Target, a DUF4937 domain-containing protein from Pontibacillus: MILKRIKCHVPVNLKESFQEAQTYWSDLSEMDGFSGQFGGWDSSDLETAYIFSFWEDLSSYQKFMRNMHDRFVQNNGQERTYDGIWVTLYHRESPLVIPPFAQLETCSISHKSDLESRYVFSSINNKSHTISLAFDTTPISGEVSIQLEKSWNVERL

Starting design, an 88-residue minibinder: MKEEIEKLYEKLEEAYLEYAKESPEDDEITEPEGPEGLELIIKFLEKLLKEKGVTKTPEEIEQILKDNGVSGYISLESFEKVYKKLIS

Backbone model:
Amino acid sequence: MILKRIKCHVPVNLKESFQEAQTYWSDLSEMDGFSGQFGGWDSSDLETAYIFSFWEDLSSYQKFMRNMHDRFVQNNGQERTYDGIWVTLYHRESPLVIPPFAQLETCSISHKSDLESRYVFSSINNKSHTISLAFDTTPISGEVSIQLEKSWNVERL
Amino acid sequence: MKEEIEKLYEKLEEAYLEYAKESPEDDEITEPEGPEGLELIIKFLEKLLKEKGVTKTPEEIEQILKDNGVSGYISLESFEKVYKKLIS
Repeated sequence: MILKRIKCHVPVNLKESFQEAQTYWSDLSEMDGFSGQFGGWDSSDLETAYIFSFWEDLSSYQKFMRNMHDRFVQNNGQERTYDGIWVTLYHRESPLVIPPFAQLETCSISHKSDLESRYVFSSINNKSHTISLAFDTTPISGEVSIQLEKSWNVERL
Repeated sequence: MKEEIEKLYEKLEEAYLEYAKESPEDDEITEPEGPEGLELIIKFLEKLLKEKGVTKTPEEIEQILKDNGVSGYISLESFEKVYKKLIS
């Protein structure tokens, strides 16, 4: 399973536009190998957005980026709604069973691999680098806590 | 000719992966989709055009990319349109 973590810097005057543009990704639910997407705002930095996109494998992700991604971006104007974007790809051998996204309120991010009750992924470039996700927990010191935006949710149907 | 364009696009996909391997450890950027992505595409196309005997400046390449809606990542469809304009 591939996790695409997208981190965006969104100036305050662009937040409304970013919020609206992020609601236009629902057609992803029809893409081969797409497994879900959600995101929201960093609770400690309200100008930082995170999006997590899940794909069955690298091949299905690359097929989407090759054939369809420009269509989505051009149709929603997303690139005009931020002034910084950072993308990291992670891999996990086992697929995830995440609760229905509508039930989730927060997501905590950690780069520590020894935490219980977390979904852990390794960077595709450096397997010693990890990201772990936990939902609806109290964040540990040094973690990023994301307030999830339900309108950004895309389920696999 | 479409098969040739697809092979050229695969080389661009390899360049994305090479960029990812050279990313700083602290943020570990693996896929440049913003201004860095646009710069990578421009450099890739400039090198490719020189190999084909076509001279275009980075500024000319950037303008054609922007005219075709490319801001940071390029699809195969957009790559085909842009490449055909650059070699015509």

The site spanned a strand and a helix of the target. A long binder loop followed the strand from Trp86 to Leu89, hydrogen bonding to its backbone, with salt bridges to target Lys4 and Arg5 nearby. On the helix, target Arg66 met binder Tyr9, Glu13 and Leu76, while target Met65 and Asp70 met binder Tyr73 and Ser75, respectively. All structures and binding effects described here were computed, not measured. Each variant was built on the current lead, initially the starting design.

Phenylalanine in place of Gly34 ranked worse than the start. This loop glycine had only grazed target Ile85, and the variant could not be placed reliably on the target. The loop may have lacked room for a ring, or needed glycine's flexibility.

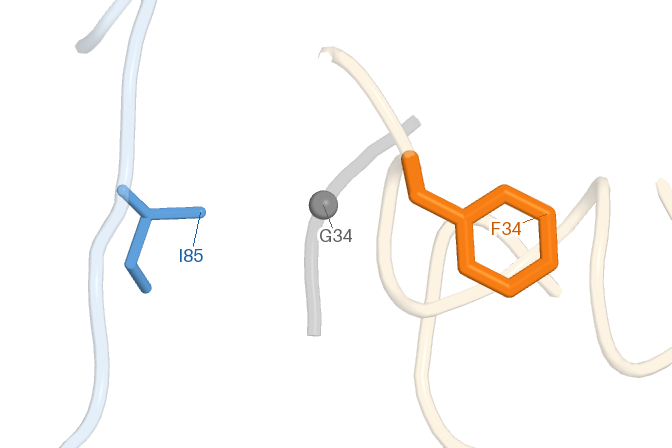
Phenylalanine (orange) in place of Gly34 (gray), overlaid on the earlier pose, with target Ile85 in blue. Dashes in these pictures mark polar contacts in a single prediction; the text counts only contacts that most of the models share.

Alanine in place of Ile29, with methionine in place of Ile74, was predicted to be harmless but no improvement, and the pair was not kept. Binder Ile29 had rested against target Trp86, which the smaller alanine only brushed. Loop position 74 stayed at the fringe of target Asp70. A new salt bridge from binder Glu77 to target Arg71 may have offset the lost packing.

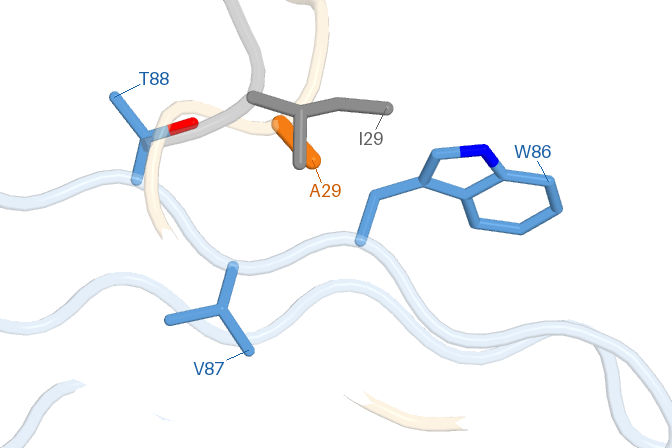
Alanine in place of Ile29, beside target Trp86, Val87 and Thr88.

Glutamate in place of Tyr9 and aspartate in place of Glu28 together scored below the current lead. Tyr9, in the binder's first helix, had lain against target Arg66, and the backbone of Glu28 had hydrogen bonded to target Thr88. An acid near arginine might seem attractive, but no dependable pose emerged to show what either swap did.

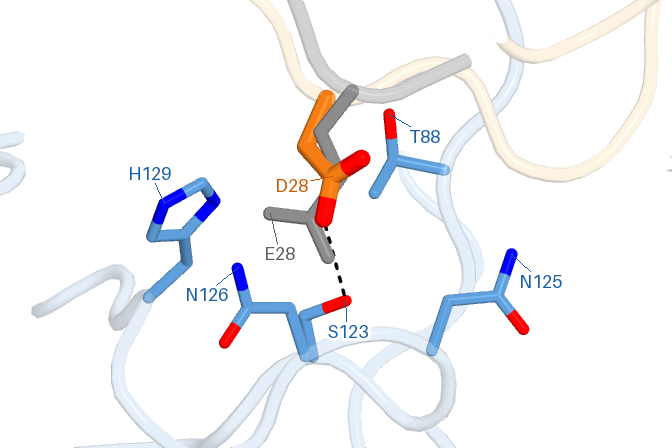
Aspartate in place of Glu28, with target Thr88, Asn125 and His129.

Leucine in place of Gly34 was predicted to weaken binding. As with phenylalanine, a light touch on target Ile85 gave way to an uncertain pose. Both results suggested that this loop position disfavored bulk, even with a hydrophobic neighbor available.

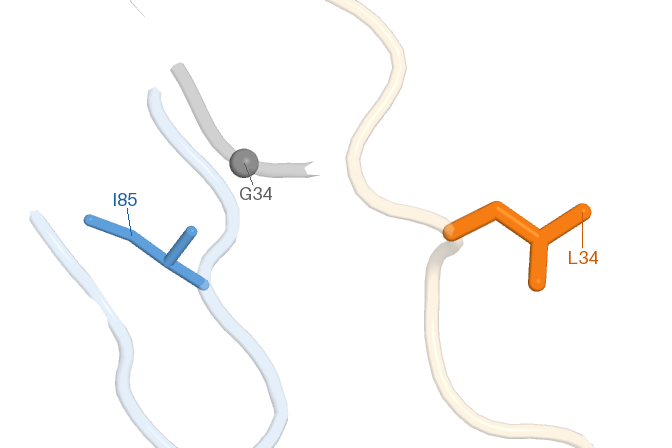
Leucine in place of Gly34, overlaid on the earlier pose near target Ile85.

With glutamine in place of Thr30 and histidine in place of Ser75, the binder was less likely to bind, by the model. Thr30 had hydrogen bonded to the backbone of target Val87 and Leu89, and Ser75 to target Asp70. Larger side chains may have disturbed these close polar fits, though the pose was too uncertain to tell.

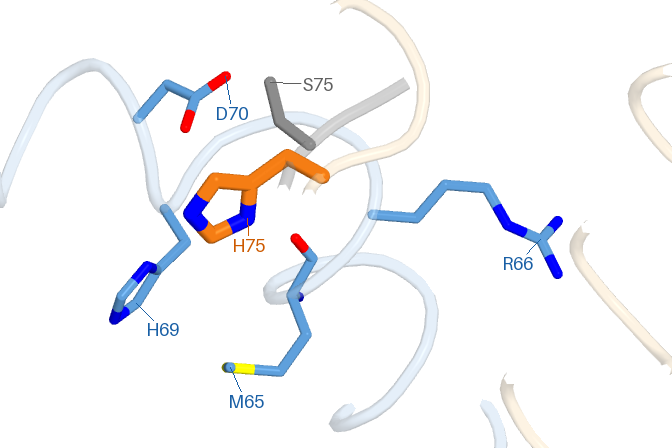
Histidine in place of Ser75, with target Met65, Arg66, His69 and Asp70.

Aspartate in place of Glu33, plus asparagine in place of Ser75, ranked worse. Binder Glu33 had formed a salt bridge with target Lys4 while leaning on Val87. Aspartate keeps the charge with less reach, and asparagine might have fitted target Asp70 less neatly than serine. Without a trustworthy pose, both ideas remained guesses.

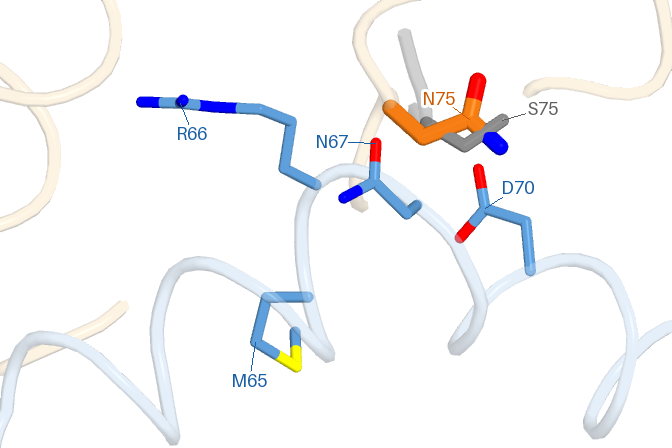
Asparagine in place of Ser75, near target Met65, Arg66 and Asp70.

Alanine in place of Thr30 scored about level with the current lead and was not carried forward. Position 30 lost its steady contacts with the target strand, and binder Glu31 lost its hydrogen bonds to target Tyr61 and Val87. Binder Leu17 gained packing against target Leu58, but the contacts did not fully explain why those losses cost so little.

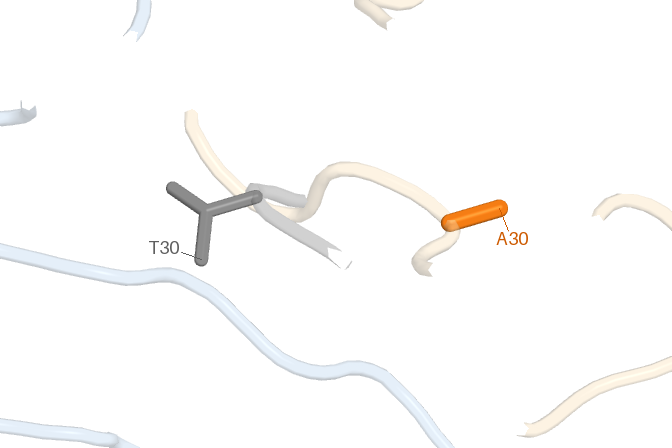
Alanine in place of Thr30, with the earlier binder overlaid on the new pose.

Asparagine in place of Thr30, with threonine in place of Ser78, was predicted to strengthen binding, and this variant became the current lead. Asn30 kept the hydrogen bonds to target Val87 and Leu89, added one to Ser123, and nestled against Leu89 and Asn125 as well as Thr88. Its short amide can both donate and accept hydrogen bonds, which plausibly suited this spot. Position 78, in the binder's fourth helix, still only skimmed target Asp70, while binder Leu17 picked up target Leu58. The contacts pointed toward Asn30, but the swaps were not tested separately.

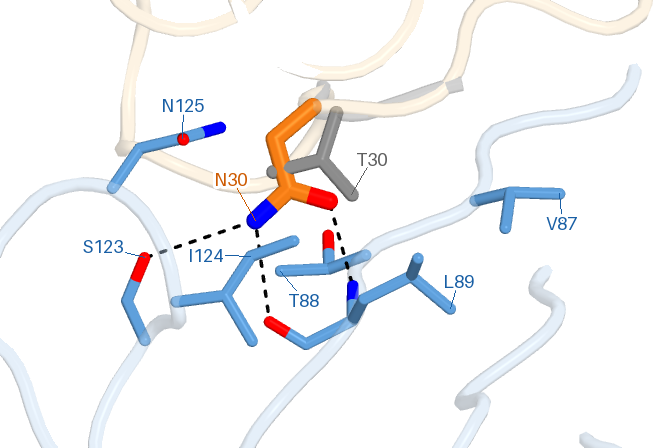
Asparagine in place of Thr30, among target Val87, Thr88, Leu89, Ser123 and Asn125.

Glutamate in place of Tyr9, combined with glutamine in place of Ser75, scored far below the new lead. The swaps replaced partners of target Arg66 and Asp70 at once, and the model found no convincing placement. Disturbing both grips on the target helix could explain the size of the drop.

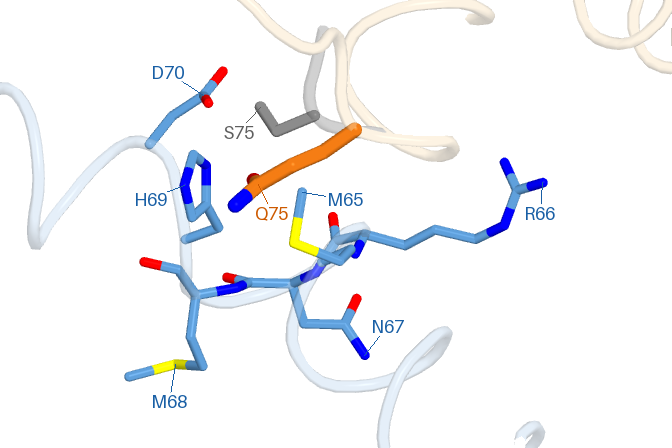
Glutamine in place of Ser75, alongside target Met65 through Asp70.

Threonine in place of Asp27 and tyrosine in place of Glu33 were predicted to be very harmful as a pair. Binder Asp27 had no stable contact in the current lead, whereas Glu33 still paired with target Lys4. Losing that salt bridge to a bulky, neutral ring seemed the likelier cause, although the variant's pose was unresolved.

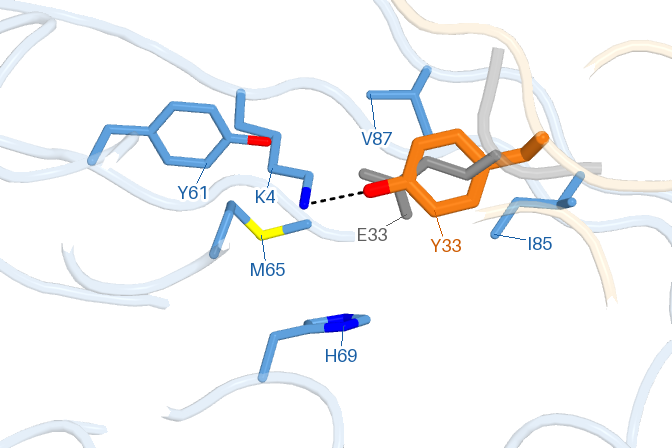
Tyrosine in place of Glu33, with target Lys4, Tyr61, Ile85 and Val87.

Arginine in place of Glu10 ranked better and joined the current lead. From the binder's first helix, glutamate had hardly reached target Arg66, while arginine lay against it despite their shared positive charge. Arginines can stack their flat ends, and the nearby binder Glu13 may have eased the repulsion. Binder Thr78 also gained a hydrogen bond to target Asp70, so part of the benefit could have been indirect.

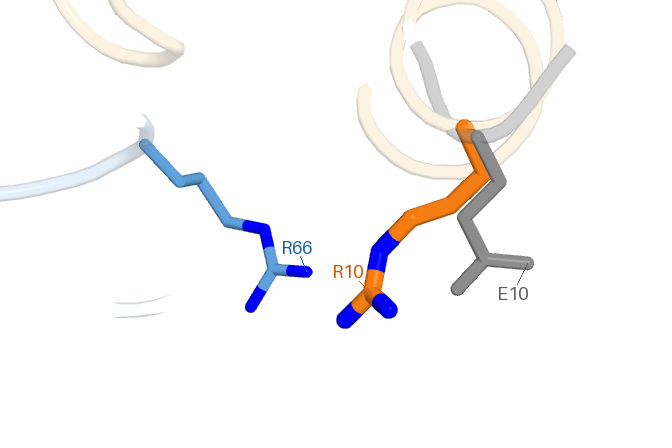
Arginine in place of Glu10, next to target Arg66.

Glutamine in place of Leu17, with aspartate in place of Glu77, was predicted to weaken binding. Leu17, in the first helix, had made a hydrophobic contact with target Leu58, but the polar glutamine merely brushed target Gln62. In the fourth helix, the shorter acid lost the salt bridge to target Arg71. Either loss may have outweighed a new hydrogen bond from binder Asn30 to target Asn125.

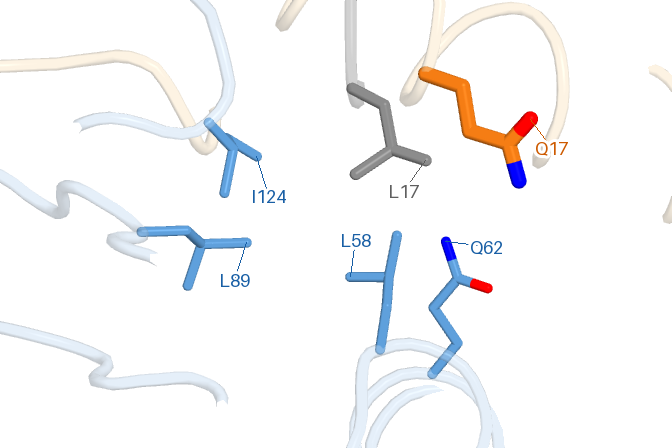
Glutamine in place of Leu17, with target Leu58, Gln62, Leu89 and Ile124.

Glutamine in place of Asn30 made the design far less likely to bind, by the model. The hydrogen bonds to target Val87, Leu89 and Ser123 disappeared, and glutamine sat against Trp86 instead. Binder Glu28 and Ile29 also lost their holds on target Thr88 and Trp86. The same amide, one carbon farther out, apparently pulled the loop out of alignment with the strand.

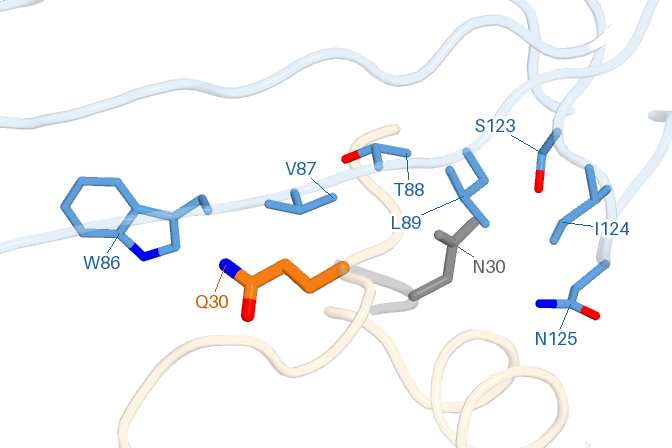
Glutamine in place of Asn30, near target Trp86 through Leu89 and Ser123.

Phenylalanine in place of Ile29, together with threonine in place of Asn30, ranked far worse. Position 29 traded its packing against target Trp86 for a backbone hydrogen bond to Thr88, and position 30 was left just grazing target Val87. Threonine had paired with the strand in the starting design, so its poor contact here may have reflected the neighboring ring.

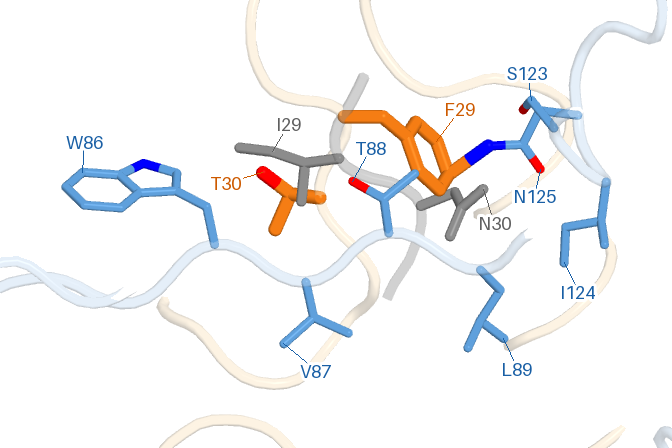
Threonine in place of Asn30 and phenylalanine in place of Ile29, along target Trp86 through Leu89.

A variant with leucine in place of Glu31 and tyrosine in place of Asn68 scored below the current lead. Leucine kept the backbone bond to target Val87 and the packing with Val87 and Leu89, but lost Tyr61. Position 68, in the third helix, went from a faint contact with target Gln74 to nothing consistent. The loop also seemed to slip, as binder Glu28 and Asn30 lost their backbone bonds to target Thr88 and Val87, and binder Ile29 moved from target Trp86 to Asn125.

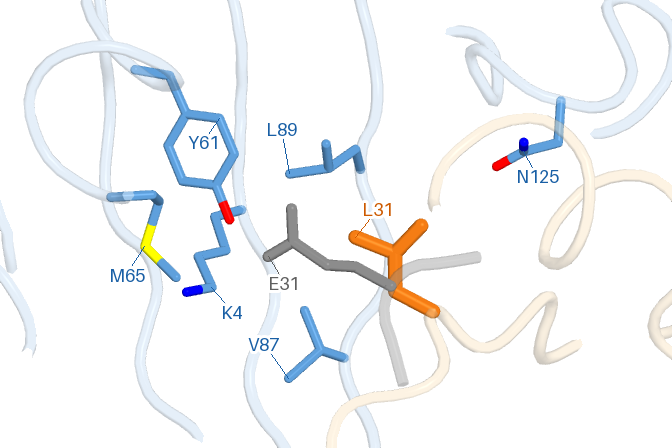
Leucine in place of Glu31, with target Tyr61, Met65, Val87 and Leu89.

Threonine in place of Ala20, paired with phenylalanine in place of Ile29, was predicted to be harmful. Locally little changed, with loop position 20 still at the edge of target Asn125 and position 29 still on Trp86. However, binder Asn30 and Glu31 both lost their backbone pairing with target Val87, and binder Thr78 lost its bond to target Asp70. Both variants carrying Phe29 thus showed disrupted strand pairing, hinting that the ring was hard to accommodate.

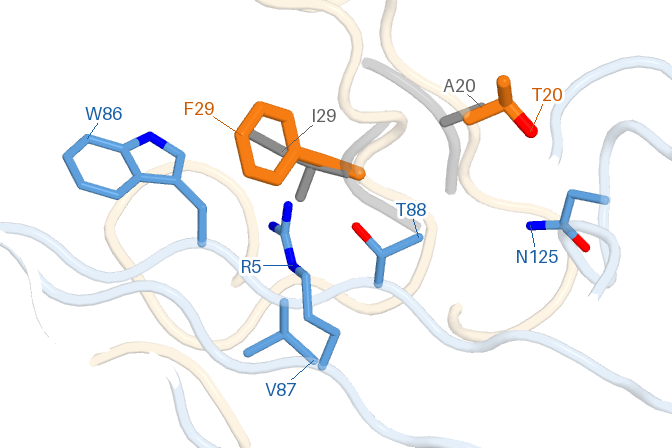
Phenylalanine in place of Ile29 and threonine in place of Ala20, with target Trp86, Val87 and Asn125.

Alanine in place of Glu28, with isoleucine in place of Leu38, scored above the current lead, and both swaps were kept. Position 28 bonded to target Thr88 through its backbone, so alanine preserved that link while adding contact with target His129. Position 38, in the second helix, had no lasting target contact before or after. Any effect it had was presumably within the binder, and the credit could not be divided.

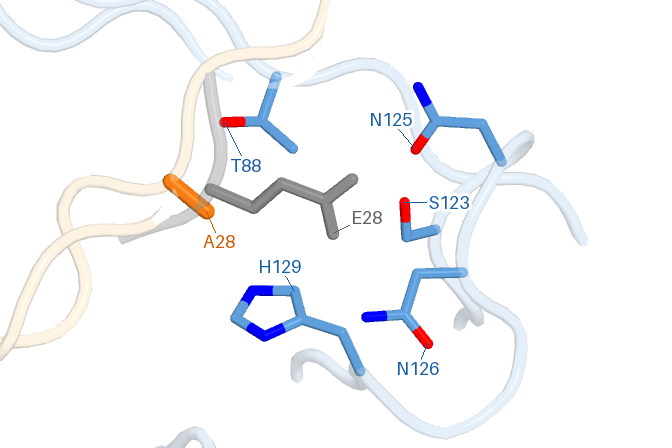
Alanine in place of Glu28, near target Thr88, Asn125 and His129.

Phenylalanine in place of Glu31 was predicted to be helpful and was adopted. The swap gave up a salt bridge to target Lys4 and a hydrogen bond to Tyr61, and binder Asn30 lost contact with target Asn125. Phe31 nevertheless kept the backbone bond to target Val87 and the packing with Tyr61, Val87 and Leu89, and also reached Met65. This largely hydrophobic patch apparently gained more from a ring than from glutamate's polar bonds. Leucine, tried alongside another swap, had reached neither Tyr61 nor Met65, suggesting that size and shape mattered too.

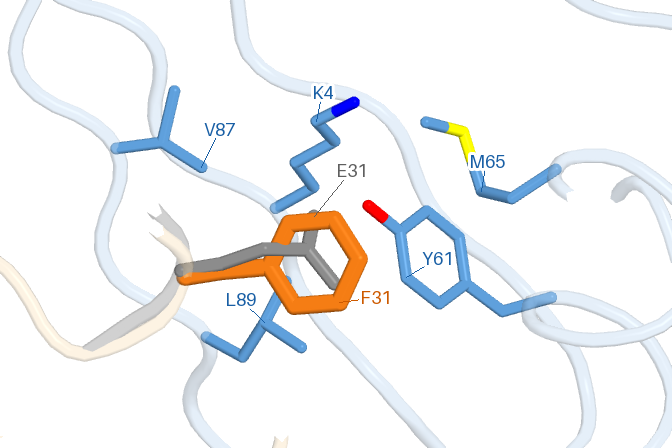
Phenylalanine in place of Glu31, among target Lys4, Tyr61, Met65, Val87 and Leu89.

That variant was the best overall, ranking far better than the start, with a confidently predicted interface. It carried Arg10, Ala28, Asn30, Phe31, Ile38 and Thr78 as its changes.

Final design: MKEEIEKLYRKLEEAYLEYAKESPEDDAINFPEGPEGIELIIKFLEKLLKEKGVTKTPEEIEQILKDNGVSGYISLETFEKVYKKLIS

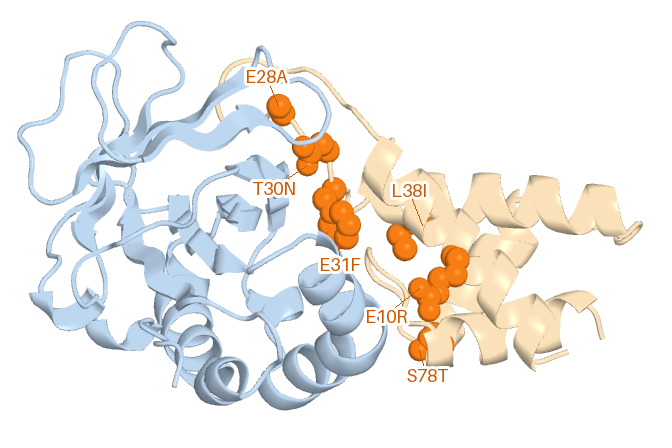
The whole final complex, with the target pale blue, the binder pale orange and the changed side chains as orange spheres.

The predictions favored a binder loop held in register with the target strand, through backbone hydrogen bonds from positions 28, 30 and 31 to target Thr88 and Val87. The preferred loop had a small residue at 28, isoleucine at 29 against target Trp86, a short amide at 30 reaching target Ser123, and an aromatic ring at 31 covering target Tyr61, Met65, Val87 and Leu89. Acids flanked this stretch in the final model, with binder Asp26, Asp27 and Glu33 pairing with target Arg5, Lys7 and Lys4, respectively.

Along the target helix, the favored design surrounded Arg66 with binder Tyr9, Arg10, Glu13 and Leu76. It also kept hydrophobic Leu17 on target Leu58, Tyr73 on target Met65, and the small, polar Ser75 at target Asp70.

The clearest things to avoid, each shown by single swaps, were bulky hydrophobic residues at binder position 34 and the longer amide at 30. Phenylalanine at 29, glutamate at 9, larger residues at 75 and replacements for Glu33 were also disfavored, as was glutamine at 17 with aspartate at 77, but these were tested only in pairs, so their individual costs remained uncertain.